Target, the UPF0102 protein EI427_09145 from Flammeovirga: MRSINTTAQKRFGTNGENIASKYLIDKGYTLLKRNYKYSYNEIDIICKKDRFLVFVEVKTRSSNDFGFPENHVSKKQINNITNAAIHYMETNNNSNYLVRYDIISITYTSNTIDIKHIEDAFY

Starting minibinder, 68 residues: SRRRIIFFTAYAIRLILRHDGMPLSQADDLSEEDKQSIYDVLKGHYPDLTYDEFMEIFNEAAEAVKAQ

The two are predicted to dock like this:
Amino acid sequence: MRSINTTAQKRFGTNGENIASKYLIDKGYTLLKRNYKYSYNEIDIICKKDRFLVFVEVKTRSSNDFGFPENHVSKKQINNITNAAIHYMETNNNSNYLVRYDIISITYTSNTIDIKHIEDAFY
Amino acid sequence: SRRRIIFFTAYAIRLILRHDGMPLSQADDLSEEDKQSIYDVLKGHYPDLTYDEFMEIFNEAAEAVKAQ
């Protein structure tokens, strides 16, 4: 049995992003980038489907930490997401897409992995 | 282009409305601080954008958000 320490925490976060990526692909999204960095901001997943270019935040939790994830994003985070979105679209020629922000919440229980996809998390 | 700026402005308006618990119908009721914050982000990417031009775009974006 592997020790639960910094390595386990890193695998836990990485596994969450892998799970979210597979979920999105299975739902018909095209993955464009993971861990996209601009300035001091990082976007976990950038993907597209239909007319939407979607910026996805992945949240992972155990059932003992909190209930379901919150929709709250700070105003600083709003600015950061907007900055990253503009930068990505200006460098990748995605001018014809509507921009959307989603949250994928992954909750680990003792026996299950629960995925909740909150489309357009700000509406 | 102007269309892109309107699009990003509408996106930022929606994010702020959600954060503040405001309905889409109040898109034009954002604070001056929030409007300035949107402008500052856009100005960084579109350096020729003046605040007067931004306010025209903001009003168009807010009307588009209210129509949803």

The site spans the target's helix from Lys75 to Glu90, the strand around Val99, and neighbouring loops, including the one carrying Asp120. The binder faces it with two helices. All structures and effects described here come from computation, with no experiment behind them. Each round edits the reference, meaning the best design so far.

Round 1 puts tyrosine in place of Asp20 in the binder's first helix, and the modelled interface deteriorates. The aspartate forms a salt bridge with target Lys75, which a neutral ring cannot do. The variant has no reliable pose, so the cause is uncertain, and the starting design remains the reference.

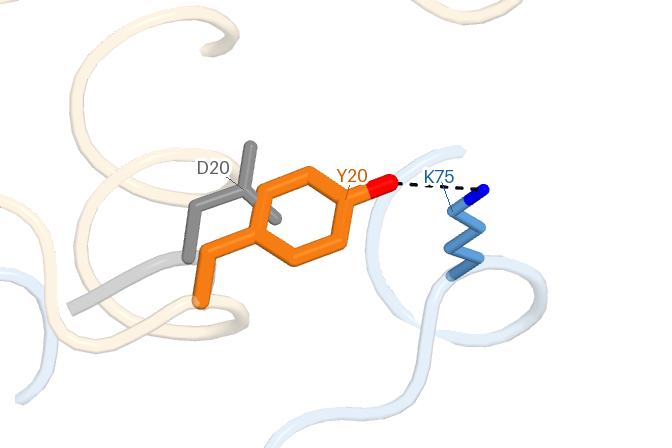
Tyrosine (orange) in place of Asp20 (gray), beside target Lys75 (blue). Here and below, any dashes link polar atoms that lie close in one sampled model; some don't hold up in repeat predictions, and the text doesn't count them.

Round 2 tries tyrosine in place of Phe8, leucine in place of Ala12 and tyrosine in place of Leu15, a set expected to reduce affinity. In the reference, Phe8 rests on target Ile86 and Met89, Ala12 grazes target Thr82, and Leu15 meets target Ile78 and Phe122. Extra bulk may crowd this face, but the variant cannot be placed with confidence. The edits are dropped.

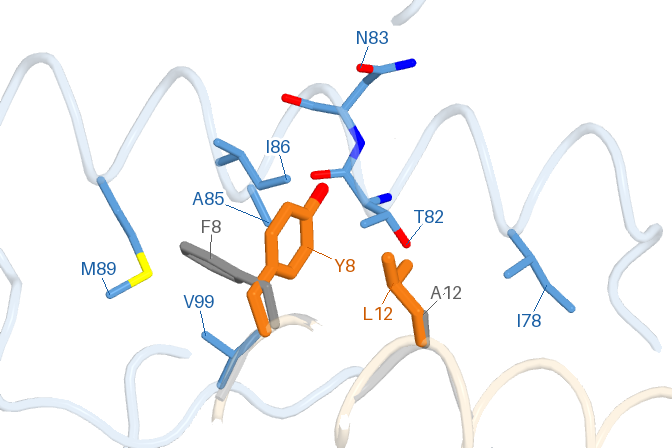
Tyrosine in place of Phe8 and leucine in place of Ala12, overlaid on the earlier pose near target Thr82, Ile86 and Met89.

In round 3, with tyrosine in place of Leu17 and threonine in place of Leu24, the modelled interface deteriorates. Leu17 has no lasting target contact, while Leu24, in a loop, lies against target Tyr123 and hydrogen-bonds to it through the backbone. No dependable pose shows what replaces this, and both leucines stay.

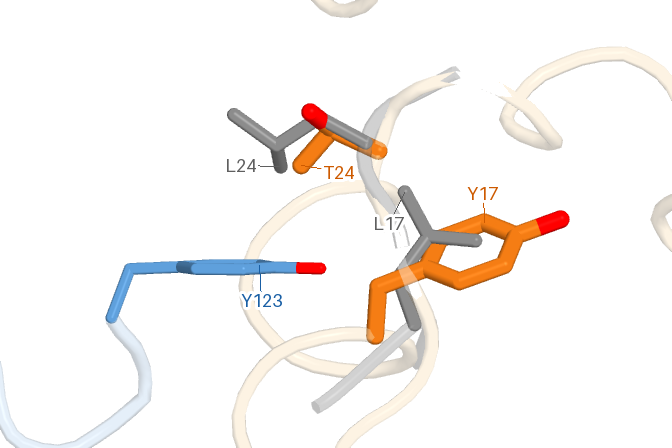
Threonine in place of Leu24 and tyrosine in place of Leu17, overlaid on the earlier pose with target Tyr123.

Proline in place of Leu24, in round 4, leaves predicted affinity about the same. Proline loses contact with target Tyr123, while binder Arg18 trades a hydrogen bond to the backbone of target Ala121 for a salt bridge with target Asp120. These changes may offset one another. The reference stands.

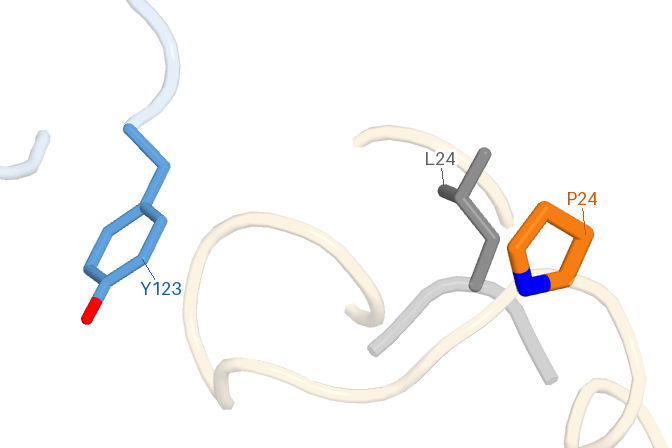
Proline in place of Leu24, with target Tyr123.

Round 5, methionine in place of Phe8, is expected to reduce affinity. A flexible chain replaces the ring lying against target Ile86 and Met89, and no trustworthy pose emerges to explain the result. The edit is set aside.

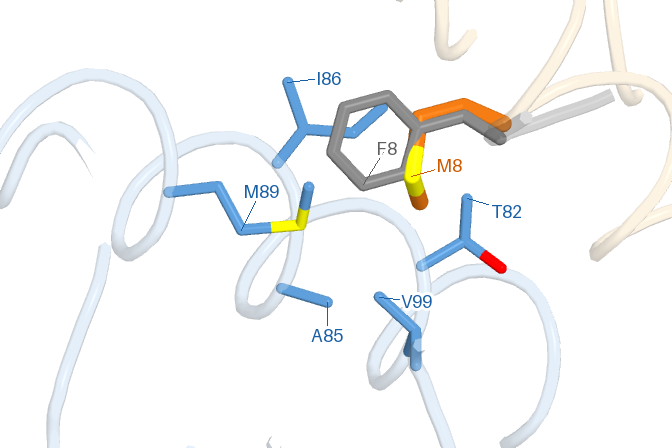
Methionine in place of Phe8, near target Ala85, Ile86 and Met89.

Round 6 puts glutamine in place of Asp34 in the second helix, and the modelled interface deteriorates. Asp34 pairs with target Lys75, so the missing charge is a plausible cause, although the variant's placement is uncertain. The aspartate stays.

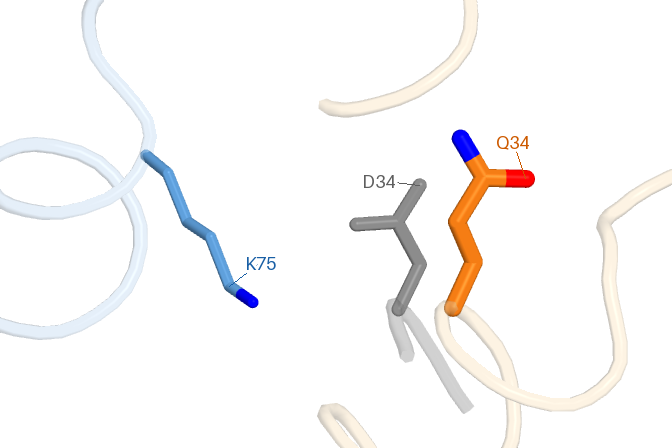
Glutamine in place of Asp34, with target Lys75.

Round 7 combines glutamate in place of Arg3, glutamine in place of Phe7 and methionine in place of Ala12. The modelled interface improves. Met12 settles against target Thr82, which alanine hardly reaches. Glu3 has no stable target contact, and Gln7 only brushes target Tyr97, whereas phenylalanine covers Tyr97 through Val99. Better filling beside Thr82 may outweigh that loss, but no edit is isolated. All three enter the reference.

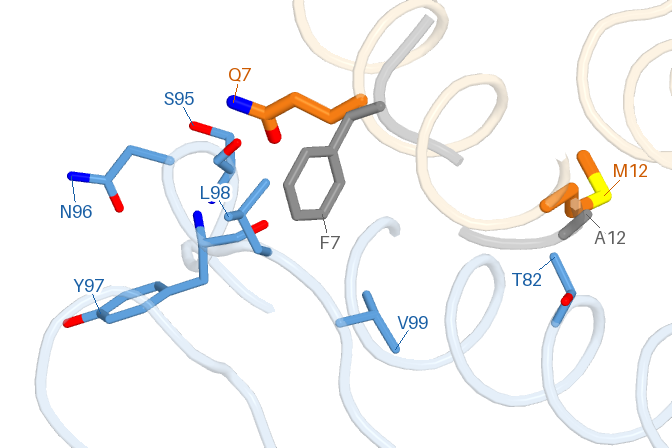
Glutamine in place of Phe7 and methionine in place of Ala12, near target Thr82, Tyr97, Leu98 and Val99.

Isoleucine in place of Arg4, in round 8, is expected to reduce affinity. The long arginine, early in the first helix, lies along target Met89 and Ser95. The variant lacks a reliable pose, leaving the loss unexplained, and is discarded.

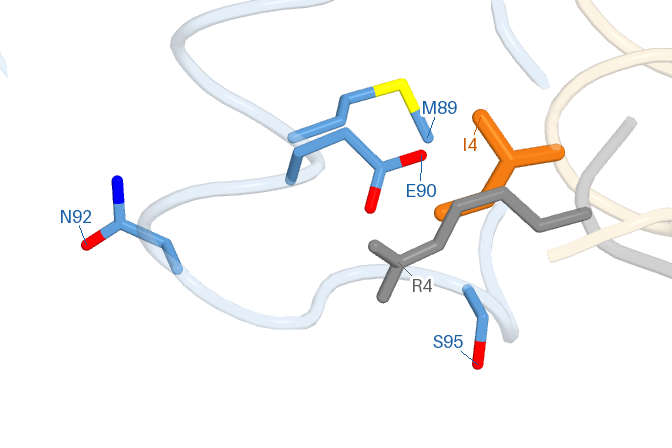
Isoleucine in place of Arg4, near target Met89, Glu90 and Ser95.

Round 9 puts leucine in place of Tyr11, and the modelled interface improves greatly. Tyrosine contacts target Val99, while leucine meets both Val99 and Arg100. Binder Gln7 now rests on target Leu98, and both Gln7 and binder Arg14 gain hydrogen bonds to the Val99 backbone. The smaller side chain probably lets the first helix sit more snugly along the strand. Leu11 is carried forward.

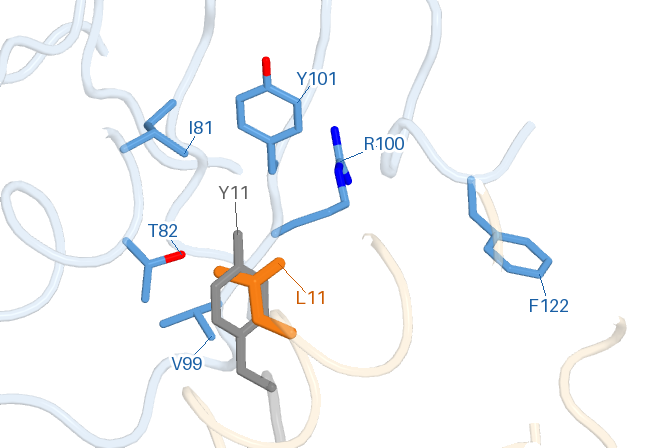
Leucine in place of Tyr11, beside target Val99, Arg100 and Tyr101.

With asparagine in place of Leu15, in round 10, the modelled interface deteriorates sharply. Leucine sits against target Ile78 and Tyr101. Asparagine keeps Ile78 and hydrogen-bonds to the backbone of target Phe122, but loses Tyr101, and the bonds from binder Gln7 and Arg14 to target Val99 disappear. A polar amide seems ill suited to this hydrophobic spot. Leu15 stays.

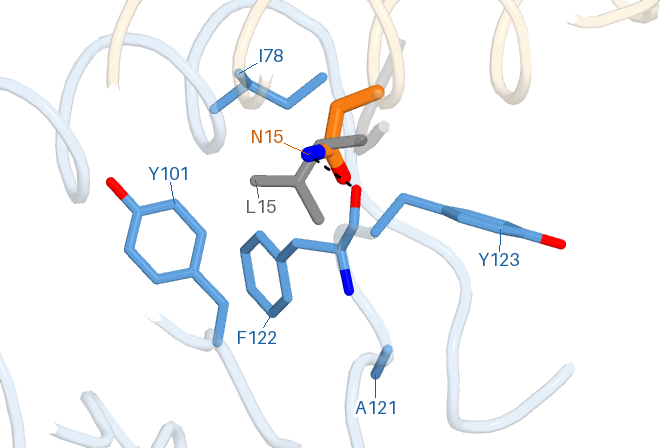
Asparagine in place of Leu15, near target Ile78, Tyr101 and Phe122.

Round 11 again puts tyrosine in place of Asp20, and the edit is expected to enhance affinity. The salt bridge to target Lys75 gives way to a hydrogen bond and packing against the same lysine. Binder Arg18 and His19 gain contacts with target Val73, and binder Arg4 pairs with target Glu90. The contrast with round 1 suggests that the intervening edits let the ring fit. Tyr20 joins the reference.

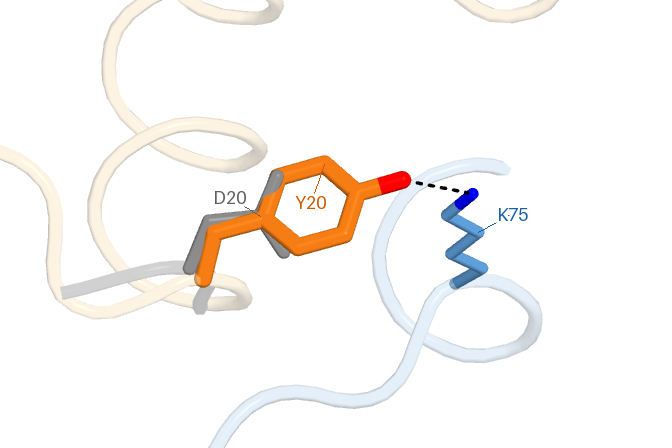
Tyrosine in place of Asp20, with target Lys75.

In round 12, tyrosine in place of Gln68 leaves the modelled interface essentially level. At the binder's C-terminus, glutamine skims target Phe122, whereas tyrosine lies against both Phe122 and Tyr123. The added contact brings no clear benefit, and the edit is not kept.

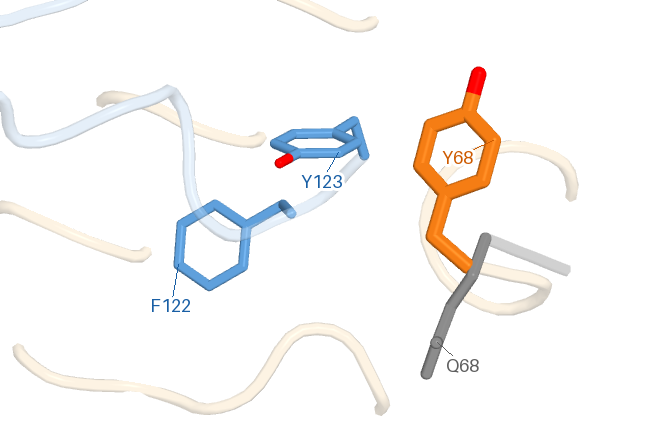
Tyrosine in place of Gln68, beside target Phe122 and Tyr123.

Round 13 pairs valine in place of Arg4 with methionine in place of Phe8, and the modelled interface improves. Valine gives up arginine's polar bonds to target Met89 and Glu90 but nestles against both, while the backbone of binder Ser1 bonds to Glu90. Met8 keeps the ring's contacts with target Ala85, Ile86 and Met89 and adds Thr82. Since methionine alone fares poorly in round 5, as does valine's relative isoleucine in round 8, the gain may depend on the pairing or on earlier edits. Both are kept.

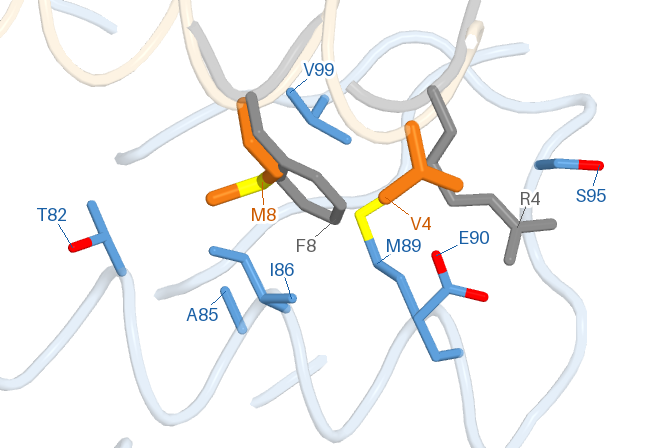
Methionine in place of Phe8 and valine in place of Arg4, near target Thr82, Ile86, Met89 and Glu90.

Phenylalanine in place of Leu15, in round 14, is expected to reduce affinity greatly. The side chain leaves target Ile78 and Tyr101 for Phe122 and Tyr123, and the binder shifts. Its Gln7, Met8 and Met12 lose interactions with target Val99, Ala85 and Thr82, respectively. Taken with round 10, this suggests that size matters here as well as hydrophobicity. Leucine remains.

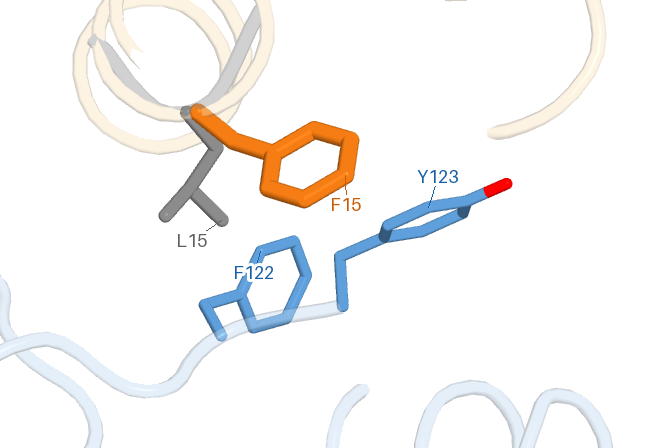
Phenylalanine in place of Leu15 near target Phe122 and Tyr123, with the old binder overlaid on the new pose.

Round 15 brings aspartate in place of Met8, valine in place of Arg18 and tyrosine in place of His45. The modelled interface deteriorates severely. In the reference, Arg18 leans on target Val73 and Tyr101, and His45 meets target Tyr38 and Ile86 and hydrogen-bonds to Asn83. A charge in Met8's hydrophobic patch could be costly, but there is no credible pose and the effects cannot be separated. None is retained.

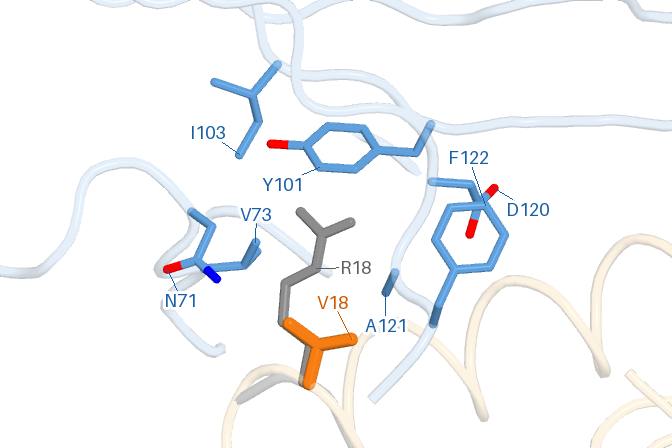
Valine in place of Arg18, overlaid on the earlier pose near target Val73, Tyr101 and Asp120.

Round 16 tries lysine in place of Val4, lysine in place of Arg14 and glutamine in place of Asp34, together expected to reduce affinity substantially. Lys4 exchanges valine's packing for a hydrogen bond to the backbone of target Met89. Lys14 keeps the salt bridge to target Asp120 but lacks arginine's bond to target Val99, and Gln34 lets go of target Lys75. Binder Met8 also loses packing. Any of these could contribute, and the reference stands.

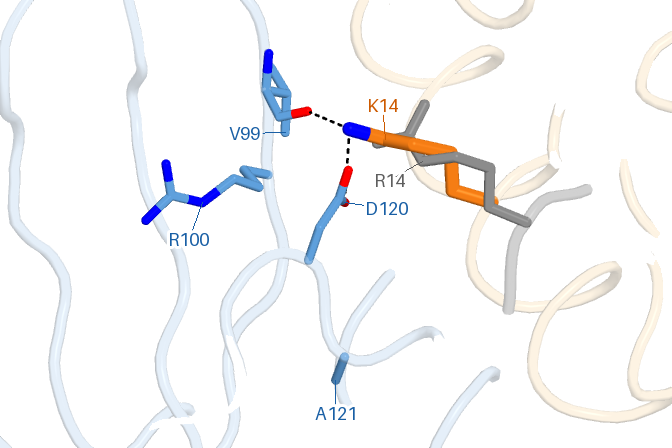
Lysine in place of Arg14, near target Val99 and Asp120.

With glutamate in place of Gln7, in round 17, predicted affinity hardly moves. Glutamate preserves the packing against target Leu98 and Val99 and the bond to the Val99 backbone. The bond to the backbone of target Tyr97 goes, perhaps because a carboxylate cannot donate a hydrogen. Gln7 stays.

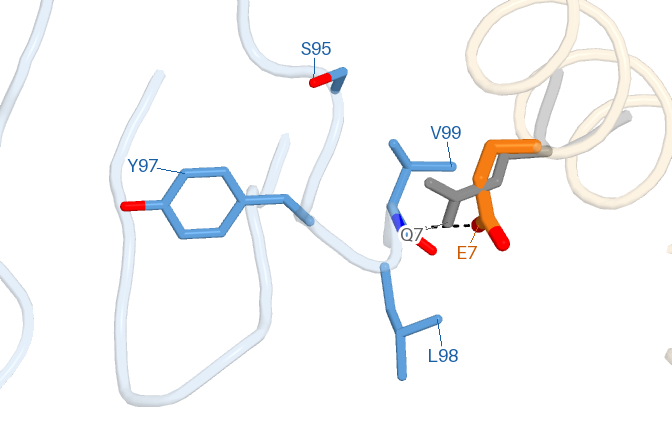
Glutamate in place of Gln7, beside target Tyr97, Leu98 and Val99.

Round 18 puts glycine in place of Arg14 and methionine in place of Tyr20, and the modelled interface deteriorates. Glycine loses the links to target Val99 and Asp120 and may loosen the helix, while methionine makes no lasting contact with target Lys75. Either edit could be responsible, and neither is kept.

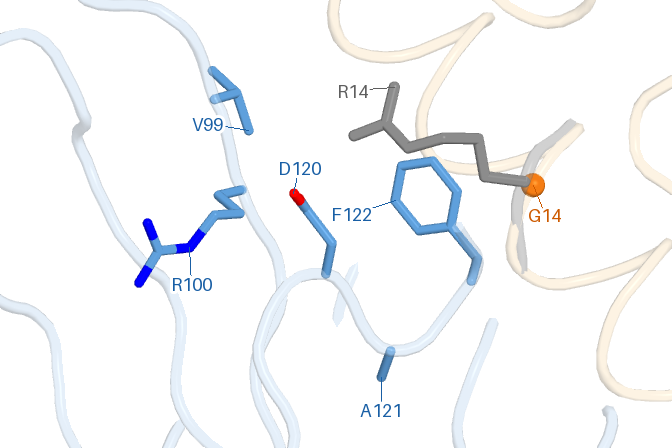
Glycine in place of Arg14, near target Val99, Asp120 and Phe122.

The best design is the reference from round 13, with a confidently modelled interface far better than the starting one. It carries Glu3, Val4, Gln7, Met8, Leu11, Met12 and Tyr20: SREVIIQMTALMIRLILRHYGMPLSQADDLSEEDKQSIYDVLKGHYPDLTYDEFMEIFNEAAEAVKAQ

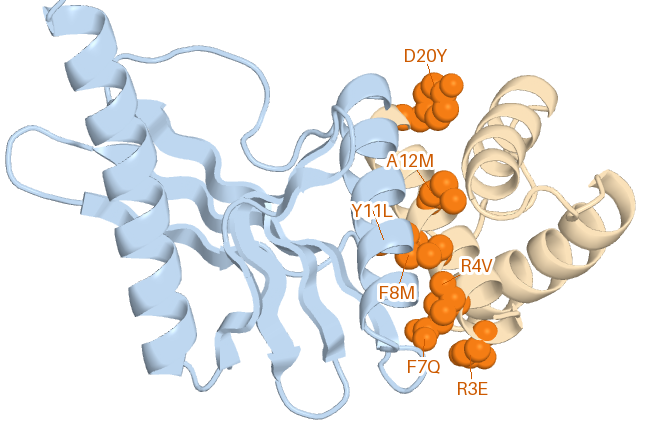
The final complex, with the target pale blue, the binder pale orange and side chains that differ from the start as orange spheres.

Against this target, the predictions favor a first helix with an aliphatic face: Met8 and Met12 against the target helix around Thr82, Leu11 on target Val99 and Tyr101, and Leu15 on target Ile78 and Tyr101. The leucines have the strongest single-edit support. Around this core, the favored design uses binder Gln7 and Arg14 to hydrogen-bond to the target strand's backbone, with Arg14 also pairing with target Asp120. Binder Tyr20 and Asp34 engage target Lys75, while binder His45 and Tyr46 bond to target Asn83 and Glu90, respectively.

The predictions argue against tyrosine at binder position 11, asparagine or phenylalanine at 15, and losing the charge at 34. Replacing Arg14 or charging position 8 also looks unfavorable, though only in combined edits. The preferences for Val4, Met8 and Tyr20 appear to depend on the surrounding design, so an edit that fares poorly once can merit another try after the rest of the interface changes.